Computed variants of a minibinder against a cofilin 1-like protein

Target, non-muscle cofilin 1-like protein from Syngnathinae (possibly one domain of it): MASGVKVDDVVKELYETMKLEKNEKERIRLMVFGICDDLIKVKQIFRQKDLNEMKVDAFKLYKDQMMTGCCCYLLYDCHFEKAEQGGQEDLIFTMWAHDDAPLKMKMVYASSKNTLKDIFKGIKHAYEFHDCADCSCEADLAEKLGKTVMSVEGHSCKHT
Starting binder, 82 residues: GVKLEDLKGLLPEEYKDVISEEDFEELKKKDSEYSKYDEEKDINTFAFREGDNIEIYIFKNSRMVIKVTIDLKENTITVEKQ

Backbone model:
């Protein structure tokens, strides 16, 4: 079943901005997407300057969007460090569809995921989470990013 | 009544285990709902009871591949492959 959901025209432009912005304060660190009236829209944009003012790190903000009873998509500019290679910055696409979200909402998000993901050319990481335990801390994300990842957003991670 | 084995017999092999016996029997209750994501296979299964029907939607790689309609009054199973 094709959902018929379309993507707001601005999303591609914002993705390019997220990839190419060189002014550190203006860099988009997290975009939150939702579906309204059969249209995937950007609900929130958090830039580095916003994180600085809020005094929160980007992983905490990313995790905070994964609320009980709801669905969203996330595009997260994740800064992490690998042993031997040092710092990296990769964009992470995530579908959050909480287990207790309304069933028809979960179906619409699941069926529309690739429509949105296909706009994000070059994405290396795409995850689907349904419960807080799927990504409860930086170490959980580090494990999905790779075995050599030693820290996420400046927090040391223990590999198991 | 309709049994999970009857449904499994109509499904392609990779989708035979999308729902457990326990969860299937729970769907027979009024207003019941079910969803499950299999990360390894990238299979999402959604099911709900609507009136005398159970509807099951199976997505593979974010595309609906199978719709099942179970008529609990007539005890029939319809499988529609996309």
């Amino acid at each position: 079943m094709a959902s018929g959901v379309k993507v707001d025209d601005v999303v591609k432009e914002l993705y390019e901005t997220m990839k190419l912005e060189k002014n550190e304060k203006e860099r988009i660190r997290l975009m939150v997407f939702g579906i309204c009236d059969d249209l995937i829209k950007v609900k929130q944009i958090f830039r580095q300057k916003d994180l600085n003012e809020m005094k929160v790190d980007a992983f905490k903000l990313y995790k905070d969007q994964m609320m009980t009873g709801c669905c969203c998509y996330l595009l997260y500019d994740c800064h992490f460090e690998k042993a031997e290679q040092g710092g990296q910055e990769d964009l992470i696409f995530t579908m959050w569809a909480h287990d207790d979200a309304p069933l028809k909402m979960k179906m619409v998000y699941a069926s529309s995921k690739n429509t949105l993901k296909d706009i994000f050319k070059g994405i290396k990481h795409a995850y689907e989470f349904h419960d807080c335990a799927d990504c409860s801390c930086e170490a959980d994300l580090a494990e999905k990013l790779g075995k050599t990842v030693m820290s996420v957003e400046g927090h040391s991670c223990k590999h198991t | 009544g309709v049994k999970l084995e009857d449904l499994k017999g109509l499904l392609p092999e990779e989708y035979k285990d999308v729902i457990s016996e326990e969860d299937f029997e729970e769907l027979k209750k009024k207003d019941s709902e079910y969803s499950k994501y299999d990360e390894e296979k990238d299979i999402n299964t959604f099911a709900f009871r609507e009136g005398d029907n159970i509807e099951i939607y199976i997505f593979k790689n974010s595309r609906m591949v199978i719709k099942v309609t179970i008529d609990l009054k007539e005890n029939t199973i319809t499988v529609e492959k996309q």

The modelled site on the target centred on a helical stretch holding Leu103, Lys104, Lys106, Met107, Ala110, Ser111, Lys113 and Asn114, with Glu128 on a strand, His130 in a loop and Lys144 on another helix at its edge. The binder met it with the strands of a sheet. Phe46 lay against Leu103, Lys106, Met107 and Ala110, while Tyr57 touched Met107 and Phe59 touched Ser111. Tyr37 sat against Glu128 and His130. Ser35 hydrogen-bonded to Lys106, and Asp42 and Glu39 formed salt bridges with Lys113 and Lys144. Every statement about binding here was inferred from predicted structures; nothing was measured.

The first variant carried Asn44His and Arg63Ile, on strands 2 and 4 of the binder. A note on this pair: predicted binding went up, and the variant became the parent. Asn44 had hydrogen-bonded to the target's Glu128; His44 kept that bond and also lay against Ala110. Arg63 had made no steady contact, whereas Ile63 touched the target's Met1. The larger ring at 44 and the apolar side chain at 63 probably both suited their neighbours, but the two were not separated.

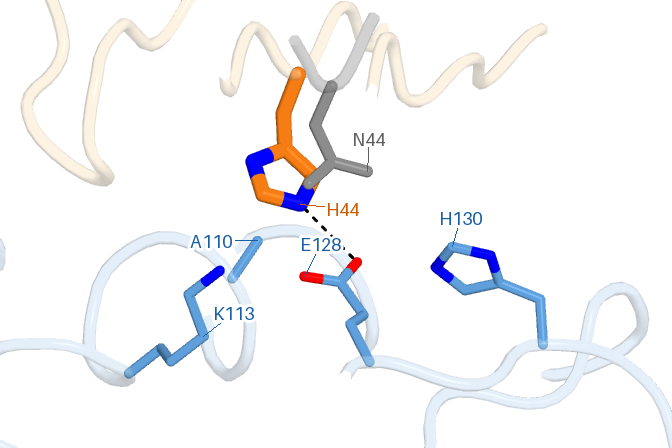
Close-up of Asn44His, with the old side chain in gray, the new one in orange and target residues Ala110, Lys113, Glu128 and His130 in blue. Throughout, dashed lines are the polar contacts of just the one model drawn; only those that persist from model to model count as bonds in the text.

The next variant combined Ser35Ile, Glu50Lys, Tyr57Asp and Phe59Leu. Against the parent it was predicted to be far weaker, and the parent stayed. Ile35 lost the hydrogen bond to Lys106, though it touched Leu103 and Lys106. Asp57 still reached Met107, and Leu59 met Ala110 and Ser111 but no longer Met107. Position 50 faced no target residue. A likely contributor was the exchange of an aromatic ring for a small, charged group beside apolar Met107.

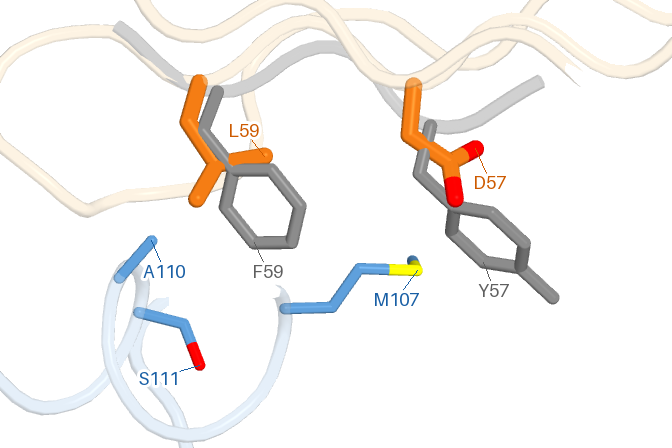
Close-up of Phe59Leu and Tyr57Asp, with target residues Met107, Ala110 and Ser111.

Lys16Ala, Lys29Ser and Met64Pro were then tried together. They probably left the binder holding the target about as tightly as before, by prediction, and the parent was kept. Lys16, in a loop, and Lys29, on a helix, were away from the target. On strand 4, Pro64 lost the backbone hydrogen bond that Met64 had made with the target's Met1, which fits proline's lack of a backbone NH. Ser62 lost its contacts with Ser111 and Asn114, while Phe59 gained one with Ala110, a possible offset.

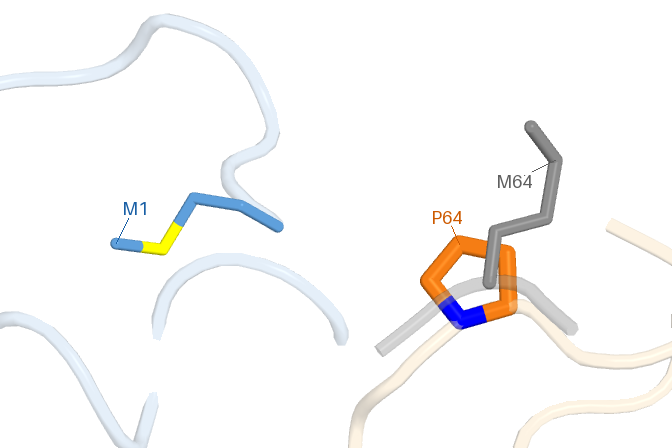
Close-up of Met64Pro, with target residue Met1.

Another variant held Tyr15Phe, Glu22Lys, Ser62Gly and Ile63Arg. Its predicted affinity class was severely compromised, and it was not carried forward. Positions 15 and 22 made no target contact. In the loop before strand 4, Ser62 had hydrogen-bonded to the backbone of Ala110 and touched Ser111 and Asn114; Gly62, with no side chain to offer, kept only marginal contact. Arg63 still touched Met1. The lost serine bond may have mattered, but the variant did not isolate it.

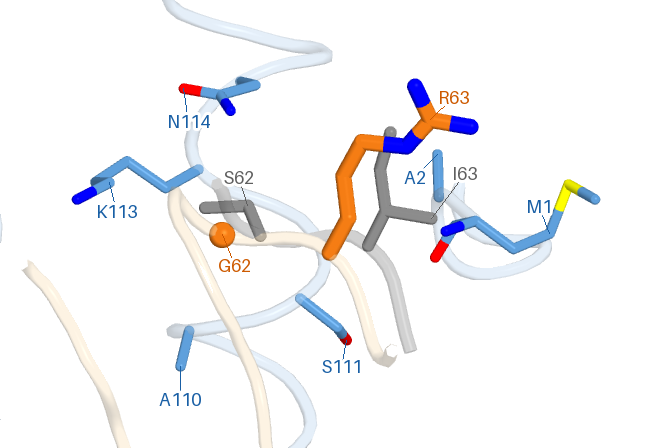
Close-up of Ser62Gly and Ile63Arg, with target residues Met1, Ala2, Ala110, Ser111, Lys113 and Asn114.

It was Tyr37Trp and Asn61Arg, on strand 1 and in the loop after strand 3, whose consequences were computed next: predicted binding worsened, plainly though not drastically, and the parent stayed. Trp37 still lay against Glu128 and His130, and residue 61 kept its backbone hydrogen bond to Asn114. The one recorded change was that the binder's Asp42 again came close to Glu128, a repulsion between like charges that may account for part of the loss.

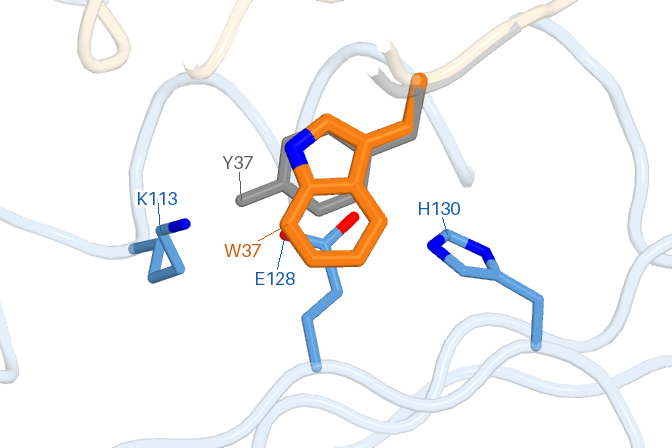
Close-up of Tyr37Trp, with target residues Lys113, Glu128 and His130.

For the variant with Phe46Glu, Tyr57Leu and Phe59Tyr, predicted binding deteriorated greatly, and the parent remained in place. No trustworthy placement on the target emerged, so no new contacts could be read. The three parent residues formed the aromatic patch over the helix: Phe46 against Leu103, Lys106, Met107 and Ala110, Tyr57 against Met107, and Phe59 against Met107 and Ser111. Glu46 put a charge where a large apolar ring had been, a probable though unisolated cause.

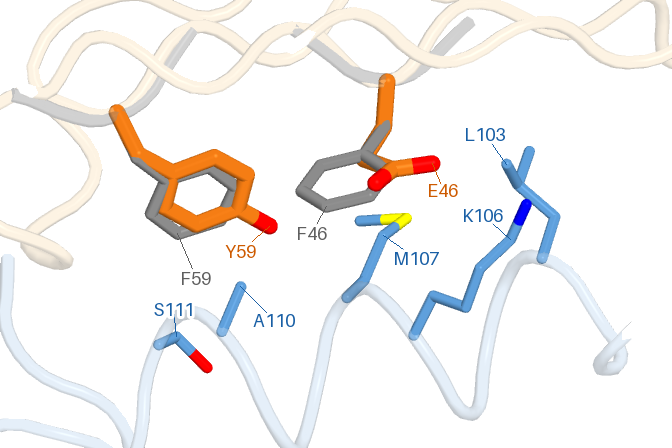
Close-up of Phe46Glu and Phe59Tyr, laid onto the earlier design's pose, with target residues Leu103, Lys106, Met107, Ala110 and Ser111.

Tyr37Arg, Phe48Tyr and Glu50Gln followed. A note on this set: predicted binding went down sharply, and the parent was retained. The variant's placement was too uncertain to give contacts. Tyr37 had rested on Glu128 and His130, and Phe48, on strand 2, on Leu103. Arginine's charge is opposite to that of Glu128, yet this did not rescue the variant; the loss of the aromatic ring may have cost more.

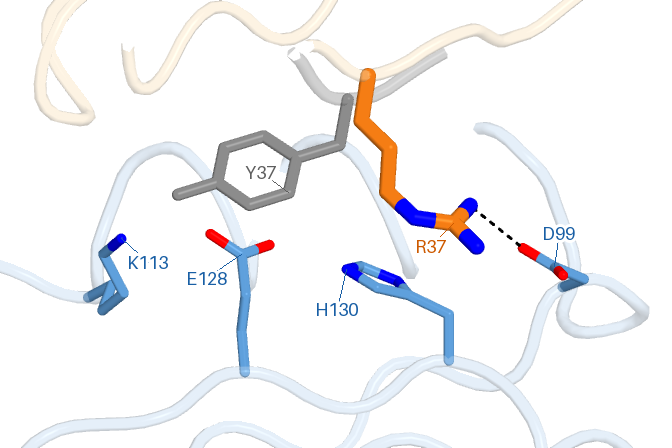
Close-up of Tyr37Arg, with target residues Asp99, Lys113, Glu128 and His130.

Tyr34Asn, Phe46Tyr, Glu50Asp and Phe59His made up the next variant. Against the parent it was predicted to be far weaker, and it was set aside, again without a reliable placement. Tyr34 had only grazed Leu103, and Glu50 had touched nothing. Phe46 and Phe59 were the main contacts affected. Both replacements kept a ring but made it more polar, which probably suited the apolar side chains of Leu103, Met107 and Ala110 less well.

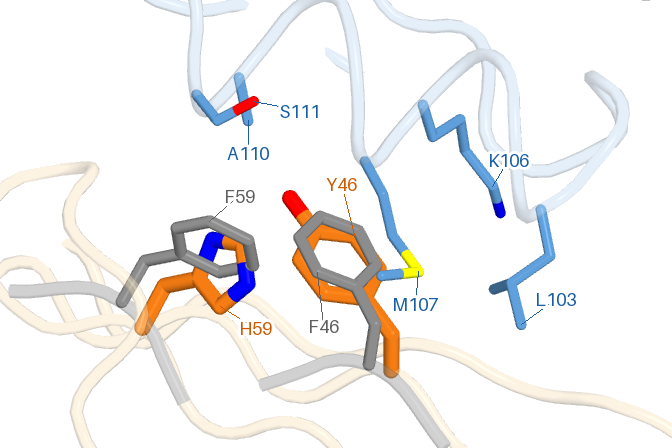
Close-up of Phe46Tyr and Phe59His, with target residues Leu103, Lys106, Met107, Ala110 and Ser111.

Ser32Val, Phe48Glu and Met64Pro were combined next. They probably left the binder holding the target more tightly, by prediction, and this variant became the parent. Glu48 still touched Leu103 and added a salt bridge with Lys104, while Glu33 gained a hydrogen bond to the backbone of Leu103. Val32 touched nothing, and Pro64 only skimmed Met1. Asp42 lost its salt bridge with Lys113, and Ser62 lost its contacts. Opposite charges at Glu48 and Lys104 offer the likeliest reason, since Met64Pro had appeared earlier without a gain.

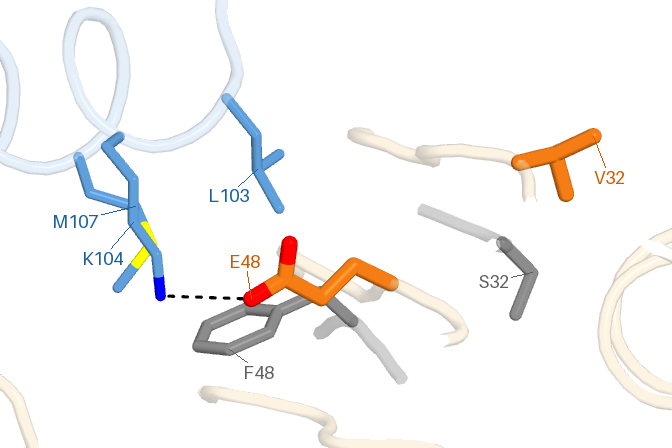
Close-up of Phe48Glu and Ser32Val, with target residues Leu103, Lys104 and Met107.

A variant with Glu39Asp, Asp42Glu, Tyr57Gln and Asn61Phe was computed on this new parent. Its predicted affinity class was severely compromised, and the parent stayed. No dependable placement was obtained. Glu39 and Asp42 had by then only brushed Lys144 and Lys113, and both substitutions preserved the charge. Asn61 had bonded to Asn114 through its backbone. Tyr57 had lain against Met107, and the loss of its aromatic ring to a polar chain was a plausible cause, though not a proven one.

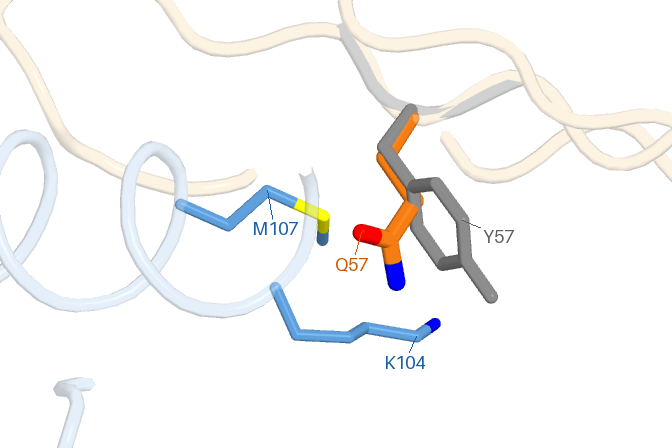
Close-up of Tyr57Gln, laid onto the earlier design's pose, with target residues Lys104 and Met107.

It was Lys16Ala and Lys81Arg whose consequences were computed next: predicted binding held about level, and the parent was kept. Position 16 lay in a loop and position 81 on strand 5, and neither touched the target before or after. With no contact altered, little change was to be expected.

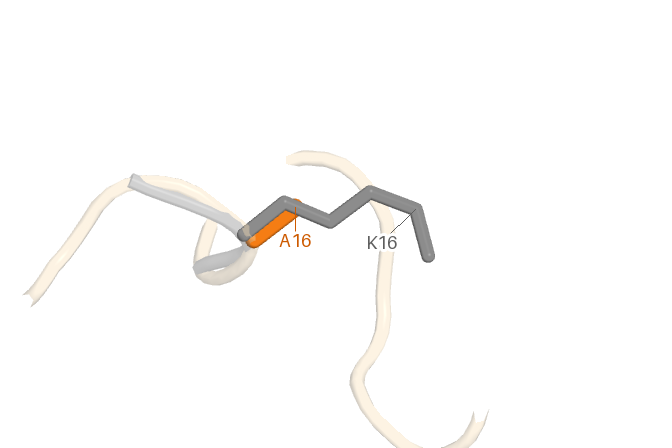
Close-up of Lys16Ala, with no target residue close enough to be drawn.

The same two substitutions then returned with Tyr15Phe and Ala47Val. For this variant, predicted binding improved, and it became the parent. Residues 15, 16 and 81 made no target contact, and Val47, on strand 2, grazed Leu103 just as Ala47 had. Pro64 gained a contact with Ser111, while Glu48 no longer lay against Leu103. Because Lys16Ala and Lys81Arg had changed little by themselves, the gain probably came from Tyr15Phe, Ala47Val or both; the contacts do not say how.

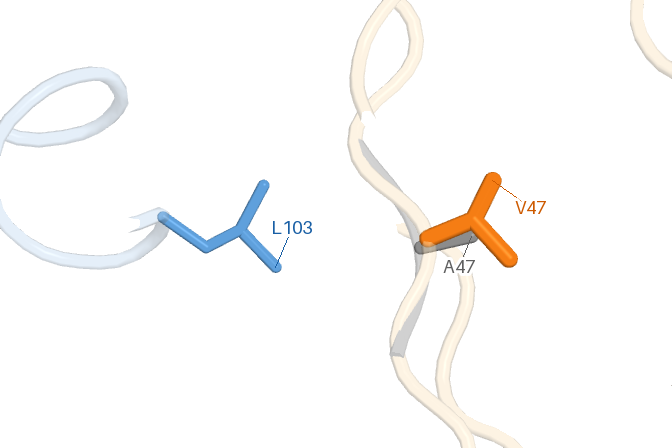
Close-up of Ala47Val, with target residue Leu103.

Tyr34Trp, Glu39Leu, Asn61Asp and Pro64Glu came next. A note on this set: predicted binding went down sharply, and the parent stayed. Trp34 grazed Leu103 as tyrosine had, and Asp61 kept the backbone bond to Asn114. Glu64 exchanged the contact with Ser111 for a backbone hydrogen bond with Met1. Leu39 lost the faint contact with Lys144, where an apolar side chain could not replace the opposite charge. These modest changes do not fully explain so large a drop.

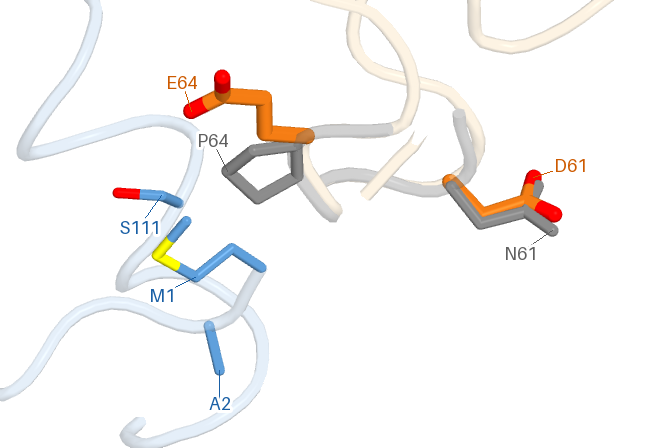
Close-up of Pro64Glu and Asn61Asp, with target residues Met1, Ala2 and Ser111.

The following variant held Glu22Lys, Asp31Glu, Val32Ser and Glu33Asp. Against the parent it was predicted to be about equivalent, and it was not adopted. Positions 22, 31 and 32 had no target contact in either version. Asp33 stayed against Leu103 but lost the hydrogen bond to its backbone, perhaps because its side chain is shorter. Glu48 regained contact with Leu103, which may have compensated.

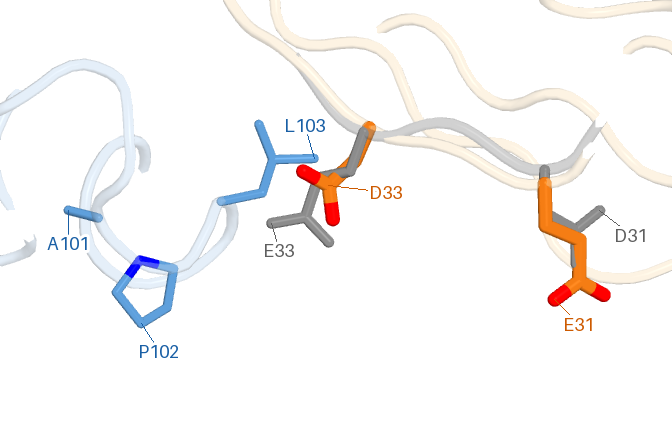
Close-up of Glu33Asp and Asp31Glu, with target residues Ala101, Pro102 and Leu103.

Phe46Tyr and Val47Ala were paired next, side by side on strand 2. They probably left the binder holding the target far less tightly, by prediction, and the parent remained. The placement was again unreliable. Phe46 had covered Leu103, Lys106 and Met107, while Val47 had only grazed Leu103. Alanine had occupied position 47 in earlier parents, so the added hydroxyl at 46, facing a largely apolar patch, was the likelier source of the loss.

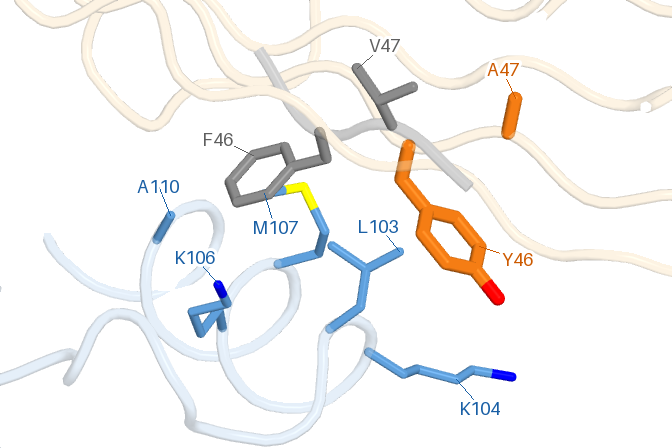
Close-up of Phe46Tyr and Val47Ala, with target residues Leu103, Lys104, Lys106, Met107 and Ala110.

Ser35Glu, Tyr37Lys, Phe59His and Asn61Gln formed another variant. Its predicted affinity class was severely compromised, and the parent was kept. No contacts could be read with confidence. Ser35 had hydrogen-bonded to Lys106, Tyr37 had rested on Glu128 and His130, and Phe59 had covered Met107, Ala110 and Ser111. Opposite charges facing Lys106 and Glu128 did not save the variant; the loss of two aromatic contacts probably outweighed them.

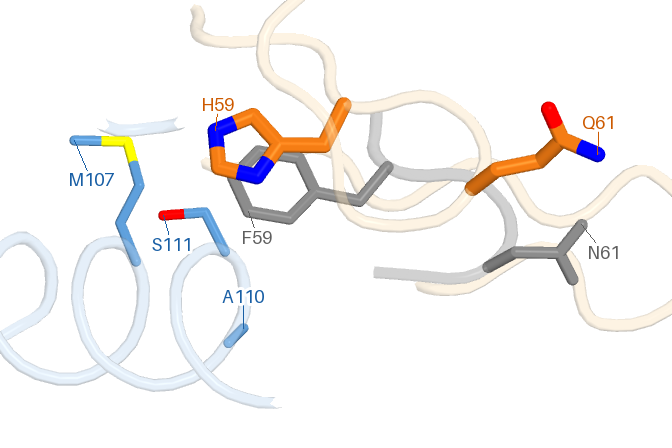
Close-up of Phe59His and Asn61Gln, with target residues Met107, Ala110 and Ser111.

The best design was therefore the parent set by Tyr15Phe, Lys16Ala, Ala47Val and Lys81Arg, on top of Asn44His, Arg63Ile, Ser32Val, Phe48Glu and Met64Pro. It was predicted to bind far better than the starting binder.

Final binder: GVKLEDLKGLLPEEFADVISEEDFEELKKKDVEYSKYDEEKDIHTFVEREGDNIEIYIFKNSIPVIKVTIDLKENTITVERQ

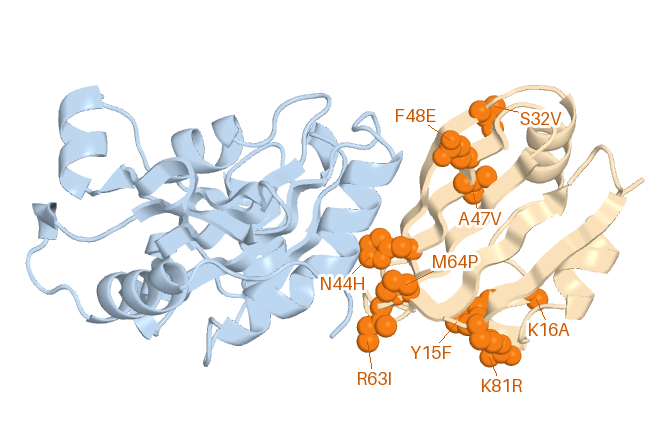
The whole final complex, with the target in pale blue, the binder in pale orange and the side chains that differ from the start as orange spheres.

Taken together, the predictions favored a binder that covers the target's Leu103–Ser111 helix with aromatic side chains and places matched polar groups around it. Phenylalanine was favored at 46, where tyrosine and glutamate appeared only in much weaker variants, and at 59, where leucine, tyrosine and histidine did likewise. Tyrosine was favored at 57, against Met107, and at 37, against Glu128 and His130, where even tryptophan accompanied a loss. These substitutions always came in company, so their separate costs remain uncertain. Around the patch, His44 suited Glu128 and Ala110, Glu48 suited Lys104, and Ser35 and Ser62 were best left in place. Asn61 bonded through its backbone, yet every replacement tried there fell in a weaker variant, so keeping it was the cautious choice. Glu33 tolerated aspartate, and positions 16, 22, 32 and 81, away from the target, accepted change with little predicted effect. The predictions advised against placing charged or more polar side chains over Leu103, Met107 and Ala110, and against trading the ring at 37 for a positive charge, even with Glu128 nearby.